# Nanobody mutations against an Imm-5-like domain-containing protein

The target is an Imm-5-like domain-containing protein, and the sequence used may represent just one of its domains. The site is a highly charged surface formed by helices and a loop.

Target sequence: MSDRTTSKPKRKPKVNRDTEPGWRYHRLFAVKAAQEAGRVLAIFEKEHPEDDRPRVAIEAIQAWGDGVRTLGMVEVRRLALDAHAAAREAKTDAARFAARAAGQAVAVWHVPTHAMAVPMYVCKARHALTPKMKGKRTSVD

Starting nanobody (VHH) sequence: DVQLVESGGGLVQPGGSLRLSCAASESNFFLDRMAWYRQGPGEQRELVAVITDGGNTNYADSVKGRFTISRDNAKNMVYLLMSNLRPEDTAVYYCNRTRLGPWGQGTQVTVSS

Co-folded model of the target and the binder:
């Protein structure tokens, strides 16, 4: 009994992320990422109330993780790109990092390990809220 | 399934005023960031005003100085006070968290001489 198909890999079955039972941990990572990013969303919205791109990304991945919404790659890519665009347009580092957390959260849909980046951006957003005193900070700004 | 209910629209003359109200269909749904949008005839829906849970606001350039968004957290209500109305403010007005729905039926505002 031998594997004589060595040069012809089989086509993998498509994984339906919306119905696949073996992706239970994937959905749990998505919910946790959404909740973590949600904890700093107010930082962004206080400074950019008119820009809903980070909220839309967070709510999409939350709804997917809760099993109440489907998502596809094209939509996820758009949501992530829009959240990162909001970060690039942010006026402060705190708002920028909050929007980055949102973009990383929705990216969990296609790569669960993006969930590891979300707490980092949450921490950066909260740290950036500490006011810098003019003239007392001598490090590279 | 929570629905957002808009009210307070009507027919007014240019220069007139209206106050729109936004309520959730369920009393246990707390309104956080909320925004008013409008859609004029043949136009895409556009953001008019936004208010955060903490009271921070922003307005479209076309309505600055004429419209005031506000909230009453005790009543779980968000309002849009529209003053000095112009014919170009004619639209169906909607409230929502984001531009992506789901949408309520909206409330019609018609400004005509």
């Amino acid at each position: 009994m031998s594997d004589r198909t060595t040069s012809k890999p089989k086509r993998k079955p498509k994984v339906n992320r919306d119905t696949e039972p073996g992706w239970r941990y994937h959905r749990l990572f998505a919910v946790k990422a959404a909740q973590e990013a949600g904890r700093v969303l107010a930082i962004f919205e206080k400074e950019h109330p008119e820009d809903d791109r980070p909220r839309v990304a967070i709510e999409a991945i939350q709804a997917w993780g809760d099993g109440v919404r489907t998502l596809g790659m094209v939509e996820v890519r758009r949501l992530a790109l829009d959240a990162h665009a909001a970060a690039r347009e942010a006026k402060t580092d705190a708002a920028r990092f909050a929007a980055r957390a949102a973009g990383q959260a929705v990216a969990v849909w296609h790569v669960p390990t993006h969930a590891m980046a979300v707490p980092m951006y949450v921490c950066k957003a909260r740290h950036a809220l500490t006011p810098k005193m003019k003239g007392k900070r001598t490090s590279v700004d | 399934d929570v629905q957002l209910v808009e009210s307070g629209g009507g027919l007014v003359q240019p220069g007139g005023s209206l106050r729109l109200s936004c309520a959730a269909s369920e009393s246990n749904f707390f309104l956080d960031r909320m925004a008013w949008y409008r859609q004029g005839p043949g136009e895409q829906r556009e953001l008019v005003a936004v208010i955060t849970d903490g009271g921070n606001t922003n307005y479209a350039d076309s309505v600055k100085g004429r419209f005031t968004i506000s909230r009453d957290n005790a009543k779980n209500m968000v309002y849009l006070l529209m003053s000095n109305l112009r014919p170009e403010d004619t639209a169906v007005y909607y409230c929502n968290r984001t531009r992506l729905g789901p949408w309520g039926q909206g409330t019609q505002v018609t400004v005509s001489s």

Numbering runs sequentially along each chain and follows no antibody scheme. On the target, E45, K46, D52, R53, R55, V56, E59 and D82 lie in helices, and P49, E50 and D51 lie in the loop.

All structures and binding outcomes here come from computer prediction, not from measurement. Every mutation is in the nanobody, and each mutant is made from and compared with the incumbent, the best design up to that point.

## R99→Y

With R99→Y in CDR3, the nanobody is far less likely to bind, by the model. The arginine packs against target D52, forms a salt bridge with it and hydrogen-bonds to it through the backbone. The mutant has no reliable pose, plausibly because neutral tyrosine cannot pair with the acid.

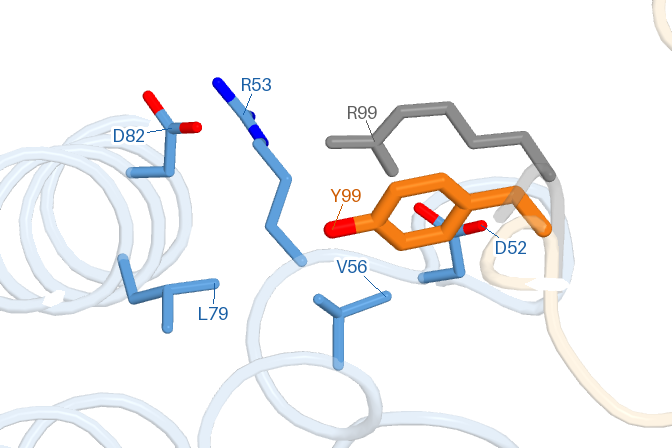
R99→Y laid onto the incumbent's pose near target D52, R53 and V56, with the old side chain gray, the new one orange and target residues blue. Only one of the repeated predictions is pictured each time, with dashes for its possible hydrogen bonds; the discussion ignores those that don't recur across predictions.

## R97→K and L100→Y

Together, the CDR3 mutations R97→K and L100→Y are expected to hurt. In the incumbent, R97 forms a salt bridge with target E59 while lying near the like-charged target R55, and L100 rests on target V56. The mutant cannot be placed with confidence. Lysine's shorter reach or tyrosine's bulk could be responsible.

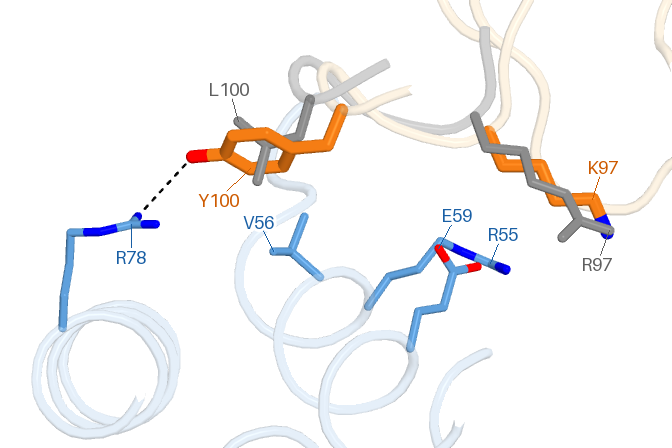
R97→K and L100→Y beside target R55, V56 and E59.

## N56→T

N56→T in CDR2 makes binding more likely, by the model. Asparagine lies against target K46, whereas threonine lies against target P49. Its methyl group may suit the nonpolar proline ring. This mutant becomes the incumbent.

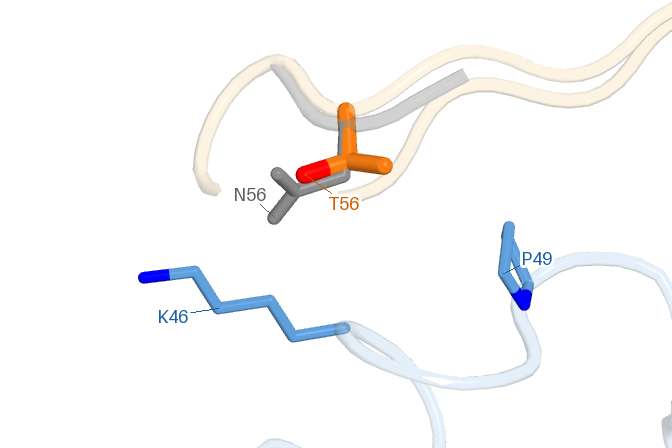
N56→T with target K46 and P49.

## T57→I and R99→E

Combining T57→I in CDR2 with R99→E in CDR3 is expected to hurt badly. T57 only grazes target P49, while R99 is closely engaged with target D52. No dependable pose emerges. Swapping a salt bridge for two facing acids is the likelier cause, although the mutations are not separated.

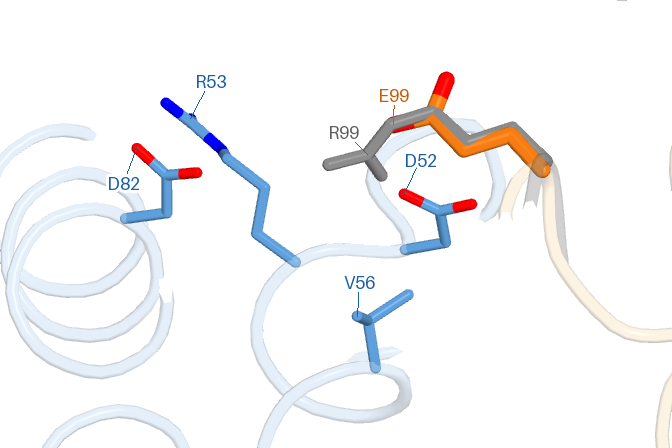
R99→E laid onto the incumbent's pose near target D52, R53 and D82.

## R33→Y and V50→H

The model makes binding much less likely with R33→Y in CDR1 and V50→H in CDR2. R33 lies against target E45 and R55 and hydrogen-bonds to the backbone of target P49, a residue that nanobody V50 also touches. The mutant's position is uncertain. Either ring could disturb the fit around the proline, and the incumbent stands.

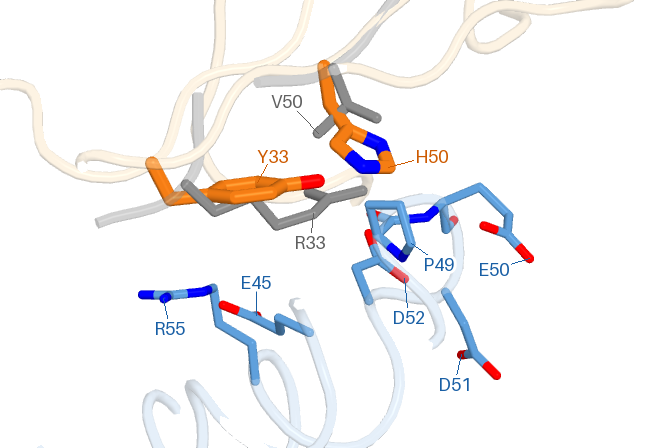
R33→Y and V50→H laid onto the incumbent's pose near target E45, P49, E50 and R55.

## F30→I and L100→I

F30→I in CDR1, paired with L100→I in CDR3, is expected to help. Position 30 has no consistent target contact with either side chain, and I100 packs against target V56 as leucine does. Nanobody D32 now also approaches the like-charged target E45. These contacts do not explain the gain, and neither mutation can be credited alone. Both enter the incumbent.

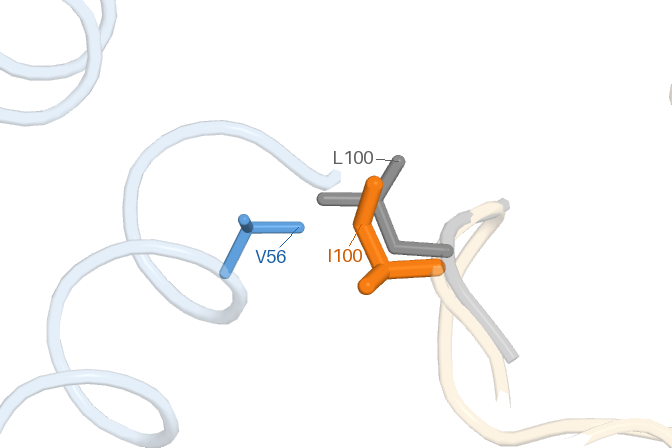
L100→I beside target V56.

## R97→Q

By the model, R97→Q in CDR3 leaves the nanobody far less likely to bind. Glutamine gives up the salt bridge with target E59 and only brushes that residue and target R55. Repulsion from target R55 is relieved, as is that between nanobody D32 and target E45, but the lost bridge appears to matter more.

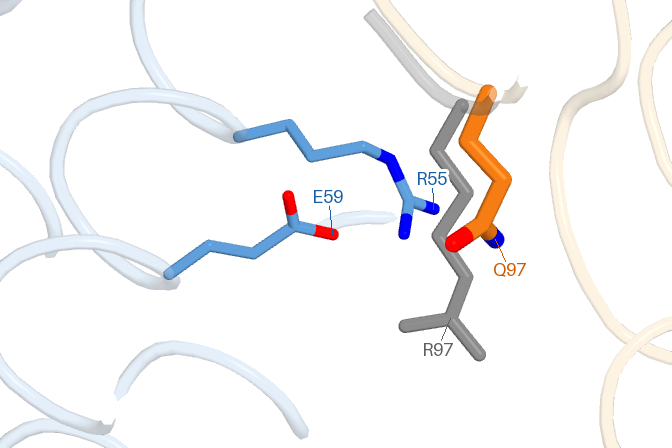
R97→Q with target R55 and E59.

## V50→M and R99→K

V50→M in CDR2 with R99→K in CDR3 is expected to hurt severely. In the current incumbent, V50 sits against target P49 and E50, and R99 pairs with target D52. The mutant has no convincing pose even though lysine keeps the charge. The longer methionine may crowd the target loop, but its effect is not isolated.

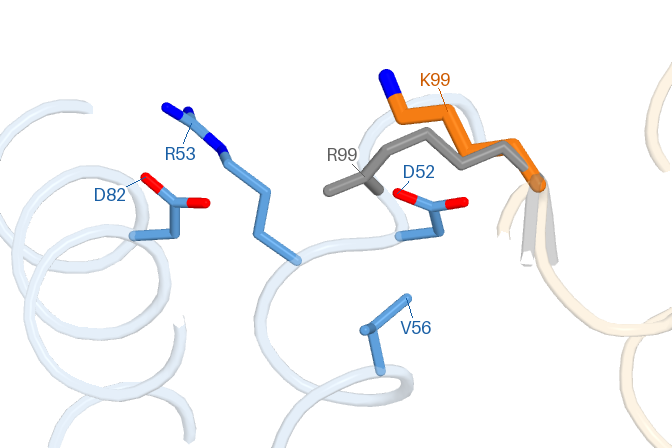
R99→K laid onto the incumbent's pose near target D52, R53 and V56.

## D32→E and R99→K

A mutant carrying D32→E in CDR1 and R99→K in CDR3 is less likely to bind, by the model. E32 retains the salt bridge with target R55 and no longer lies close to target E45. K99 reproduces arginine's packing, salt bridge and backbone hydrogen bond with target D52. The contacts therefore leave the decline unexplained. They do show that lysine is compatible with the pose, which casts suspicion on methionine in the previous mutant.

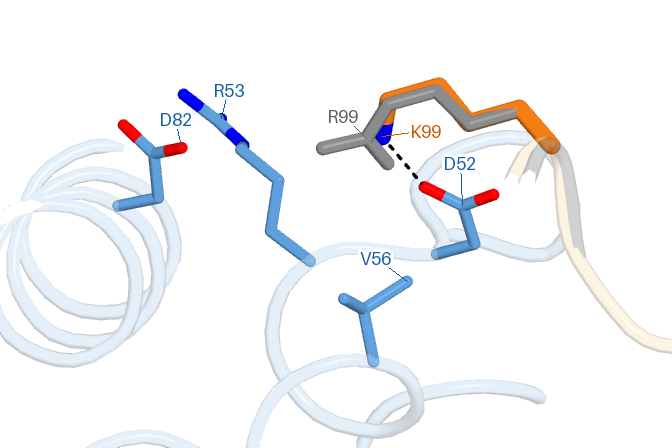
R99→K with target D52, R53 and V56.

## T57→P

T57→P in CDR2 is expected to do serious harm. Threonine is only in marginal contact with target P49, yet the mutant lacks a trustworthy pose. Lost contact hardly explains this. Proline restricts the backbone and removes an amide hydrogen, so it may distort the segment holding nanobody T56 and N58, both of which touch target P49.

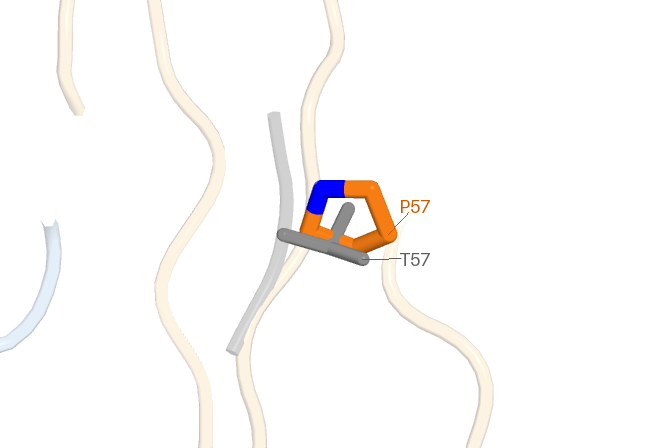
T57→P laid onto the incumbent's pose, with no target residue near enough to be drawn.

## V50→Y

Binding becomes far less likely, by the model, with V50→Y in CDR2. Valine fits against target P49 and E50, and with tyrosine the complex has no well-defined arrangement. Along with the histidine and methionine mutants, this single mutation suggests little room for a larger side chain.

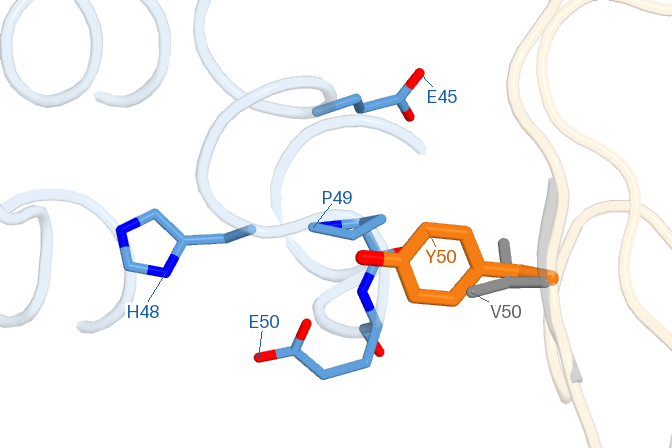
V50→Y laid onto the incumbent's pose near target E45, P49 and E50.

## T52→I and R99→I

Introducing T52→I in CDR2 and R99→I in CDR3 is expected to hurt greatly. Nanobody T52 packs against target E45 and P49, and R99 supplies the charge opposite target D52. The model cannot place the mutant reliably. Isoleucine strips polar groups from both positions, and either loss could contribute.

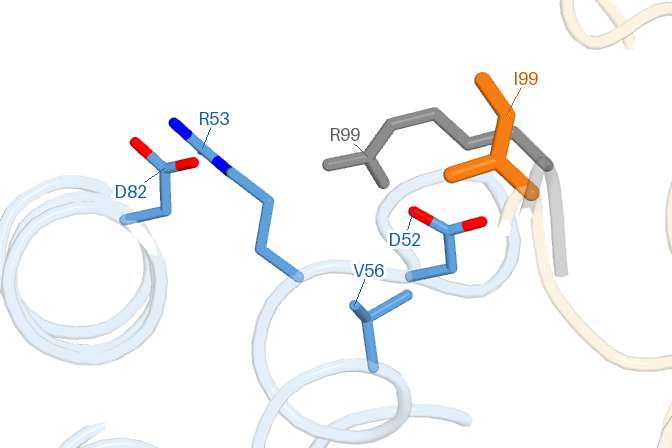
R99→I with target D52, R53 and V56.

## D32→Y and T98→L

With D32→Y in CDR1 and T98→L in CDR3, the model makes binding much less likely. D32 forms a salt bridge with target R55, and T98 nestles among target D52, R55 and V56. The mutant finds no secure pose. Tyrosine removes the charge and leucine may overfill the space, so both could disrupt contact with target R55.

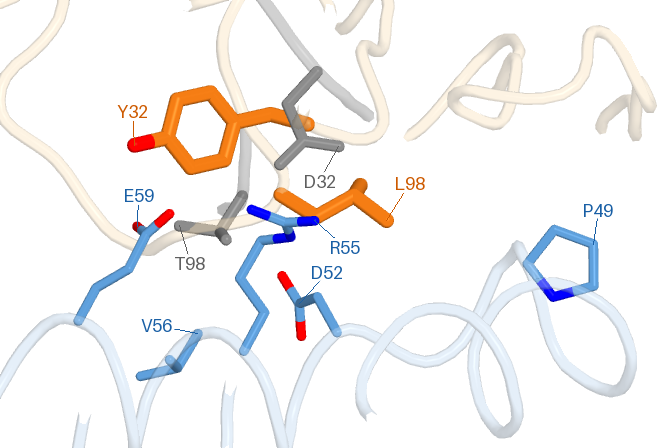
T98→L and D32→Y laid onto the incumbent's pose near target D52, R55 and V56.

## T56→D and I100→A

The pairing of T56→D in CDR2 and I100→A in CDR3 is expected to hurt heavily. Aspartate trades the contact with target P49 for a salt bridge with target K46. Alanine still touches target V56, but offers less nonpolar surface. The new bridge does not rescue the mutant, and the loss could arise at either position.

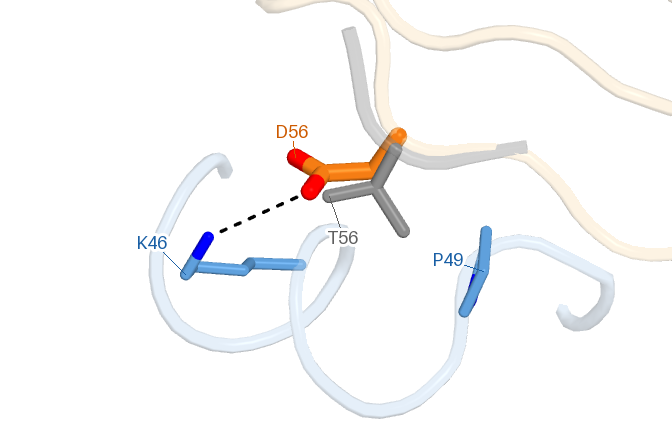
T56→D with target K46 and P49.

## D32→Y

On its own, D32→Y in CDR1 makes the nanobody far less likely to bind, by the model. Tyrosine cannot form aspartate's salt bridge with target R55, and the pose is again unresolved. The acid thus seems worth keeping despite its proximity to target E45. This mutation alone could account for the earlier result with T98→L.

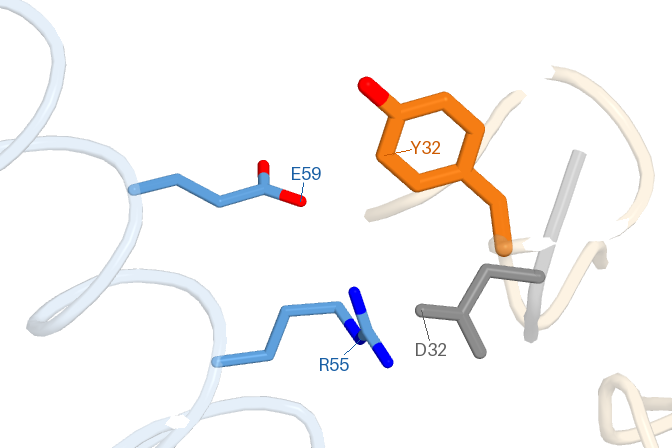
D32→Y with target R55 and E59.

## T98→S

T98→S in CDR3 is expected to hurt a great deal. Threonine packs against target D52, R55 and V56, whereas serine retains only target D52. The two side chains differ by a methyl group, which probably fills the space beside the target helix.

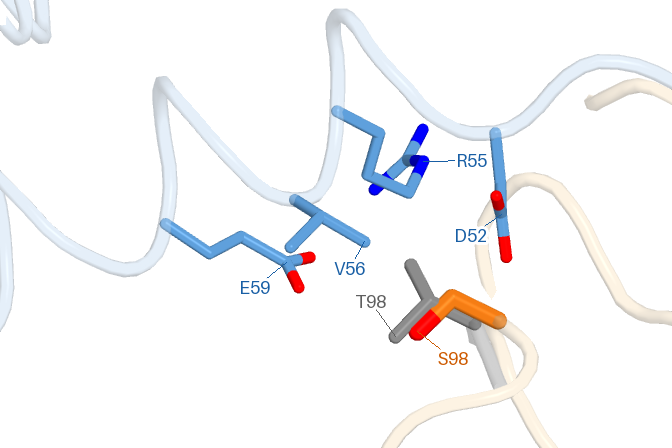
T98→S with target D52, R55 and V56.

## T52→G

By the model, T52→G in CDR2 sharply lowers the likelihood of binding. Glycine has no side chain to replace threonine's packing against target E45 and P49, and no reliable pose is obtained. Added backbone flexibility may compound the loss.

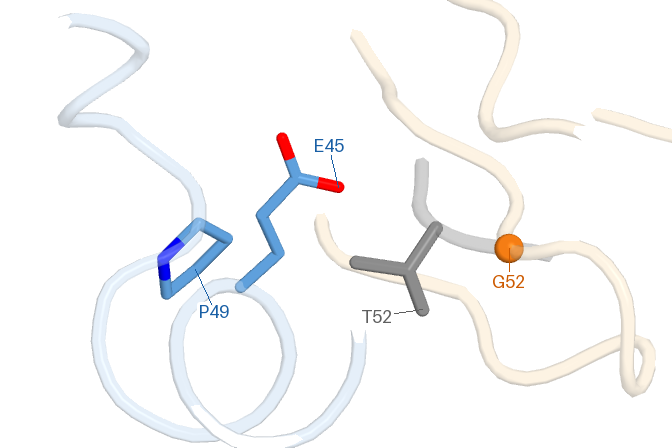
T52→G with target E45 and P49.

## T56→L

T56→L in CDR2 is expected to be very damaging. Leucine lies against target K46 instead of P49, and nanobody D32 is no longer close to target E45. Asparagine and aspartate at position 56 also contact the lysine, which suggests that threonine's advantage lies in its compact fit against the proline rather than in hydrophobicity alone.

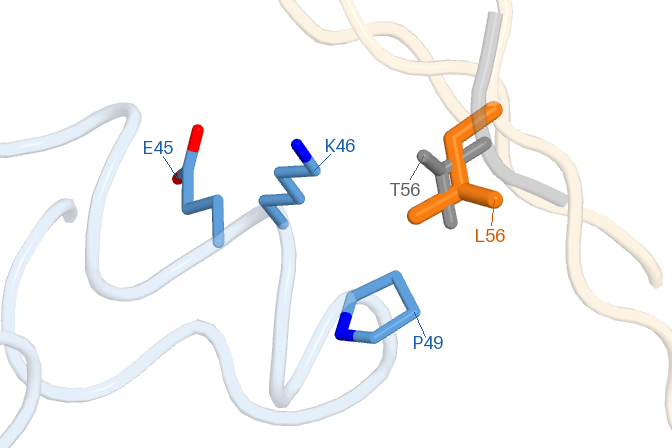
T56→L with target E45, K46 and P49.

## The best design

The best design carries F30→I, N56→T and L100→I. By the model, it is far more likely to bind than the starting nanobody, although the predicted interface is only moderately confident.

Final sequence: DVQLVESGGGLVQPGGSLRLSCAASESNFILDRMAWYRQGPGEQRELVAVITDGGTTNYADSVKGRFTISRDNAKNMVYLLMSNLRPEDTAVYYCNRTRIGPWGQGTQVTVSS

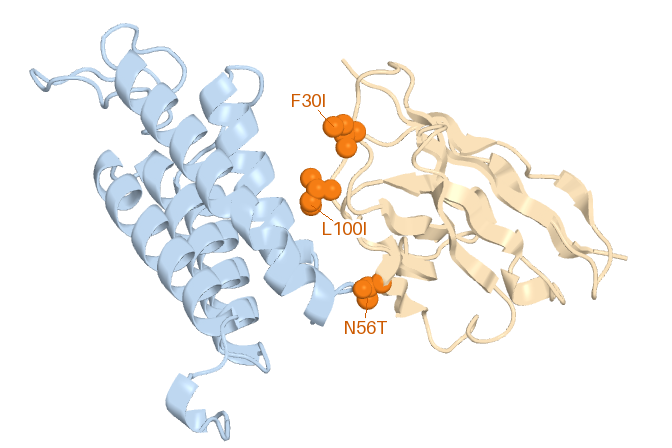
The final complex, with the target pale blue, the nanobody pale orange and the side chains that differ from the start shown as orange spheres.

## What the target wants from a binder

The predictions favor complementary charges along the target helix: nanobody D32 opposite target R55, R97 opposite target E59, and R99 opposite target D52. Neutral replacements at any of these positions are expected to hurt badly, even where they remove a nearby repulsion. Mutants with charge-preserving replacements also fall short, although these are tested only in pairs.

Around target P49, the predictions favor compact, branched side chains, namely nanobody V50, T52 and T56, together with the hydrogen bond from nanobody R33 to the target backbone. Nanobody L47 and N58 also touch the target loop but are never varied. Against target V56, the preference is for threonine at nanobody position 98 and an aliphatic side chain at 100, where isoleucine's benefit cannot be separated from that of F30→I.

The predictions argue against added bulk at nanobody position 50, trimming the threonines at 52 or 98, proline at 57, and exchanging the contact between position 56 and target P49 for one with target K46.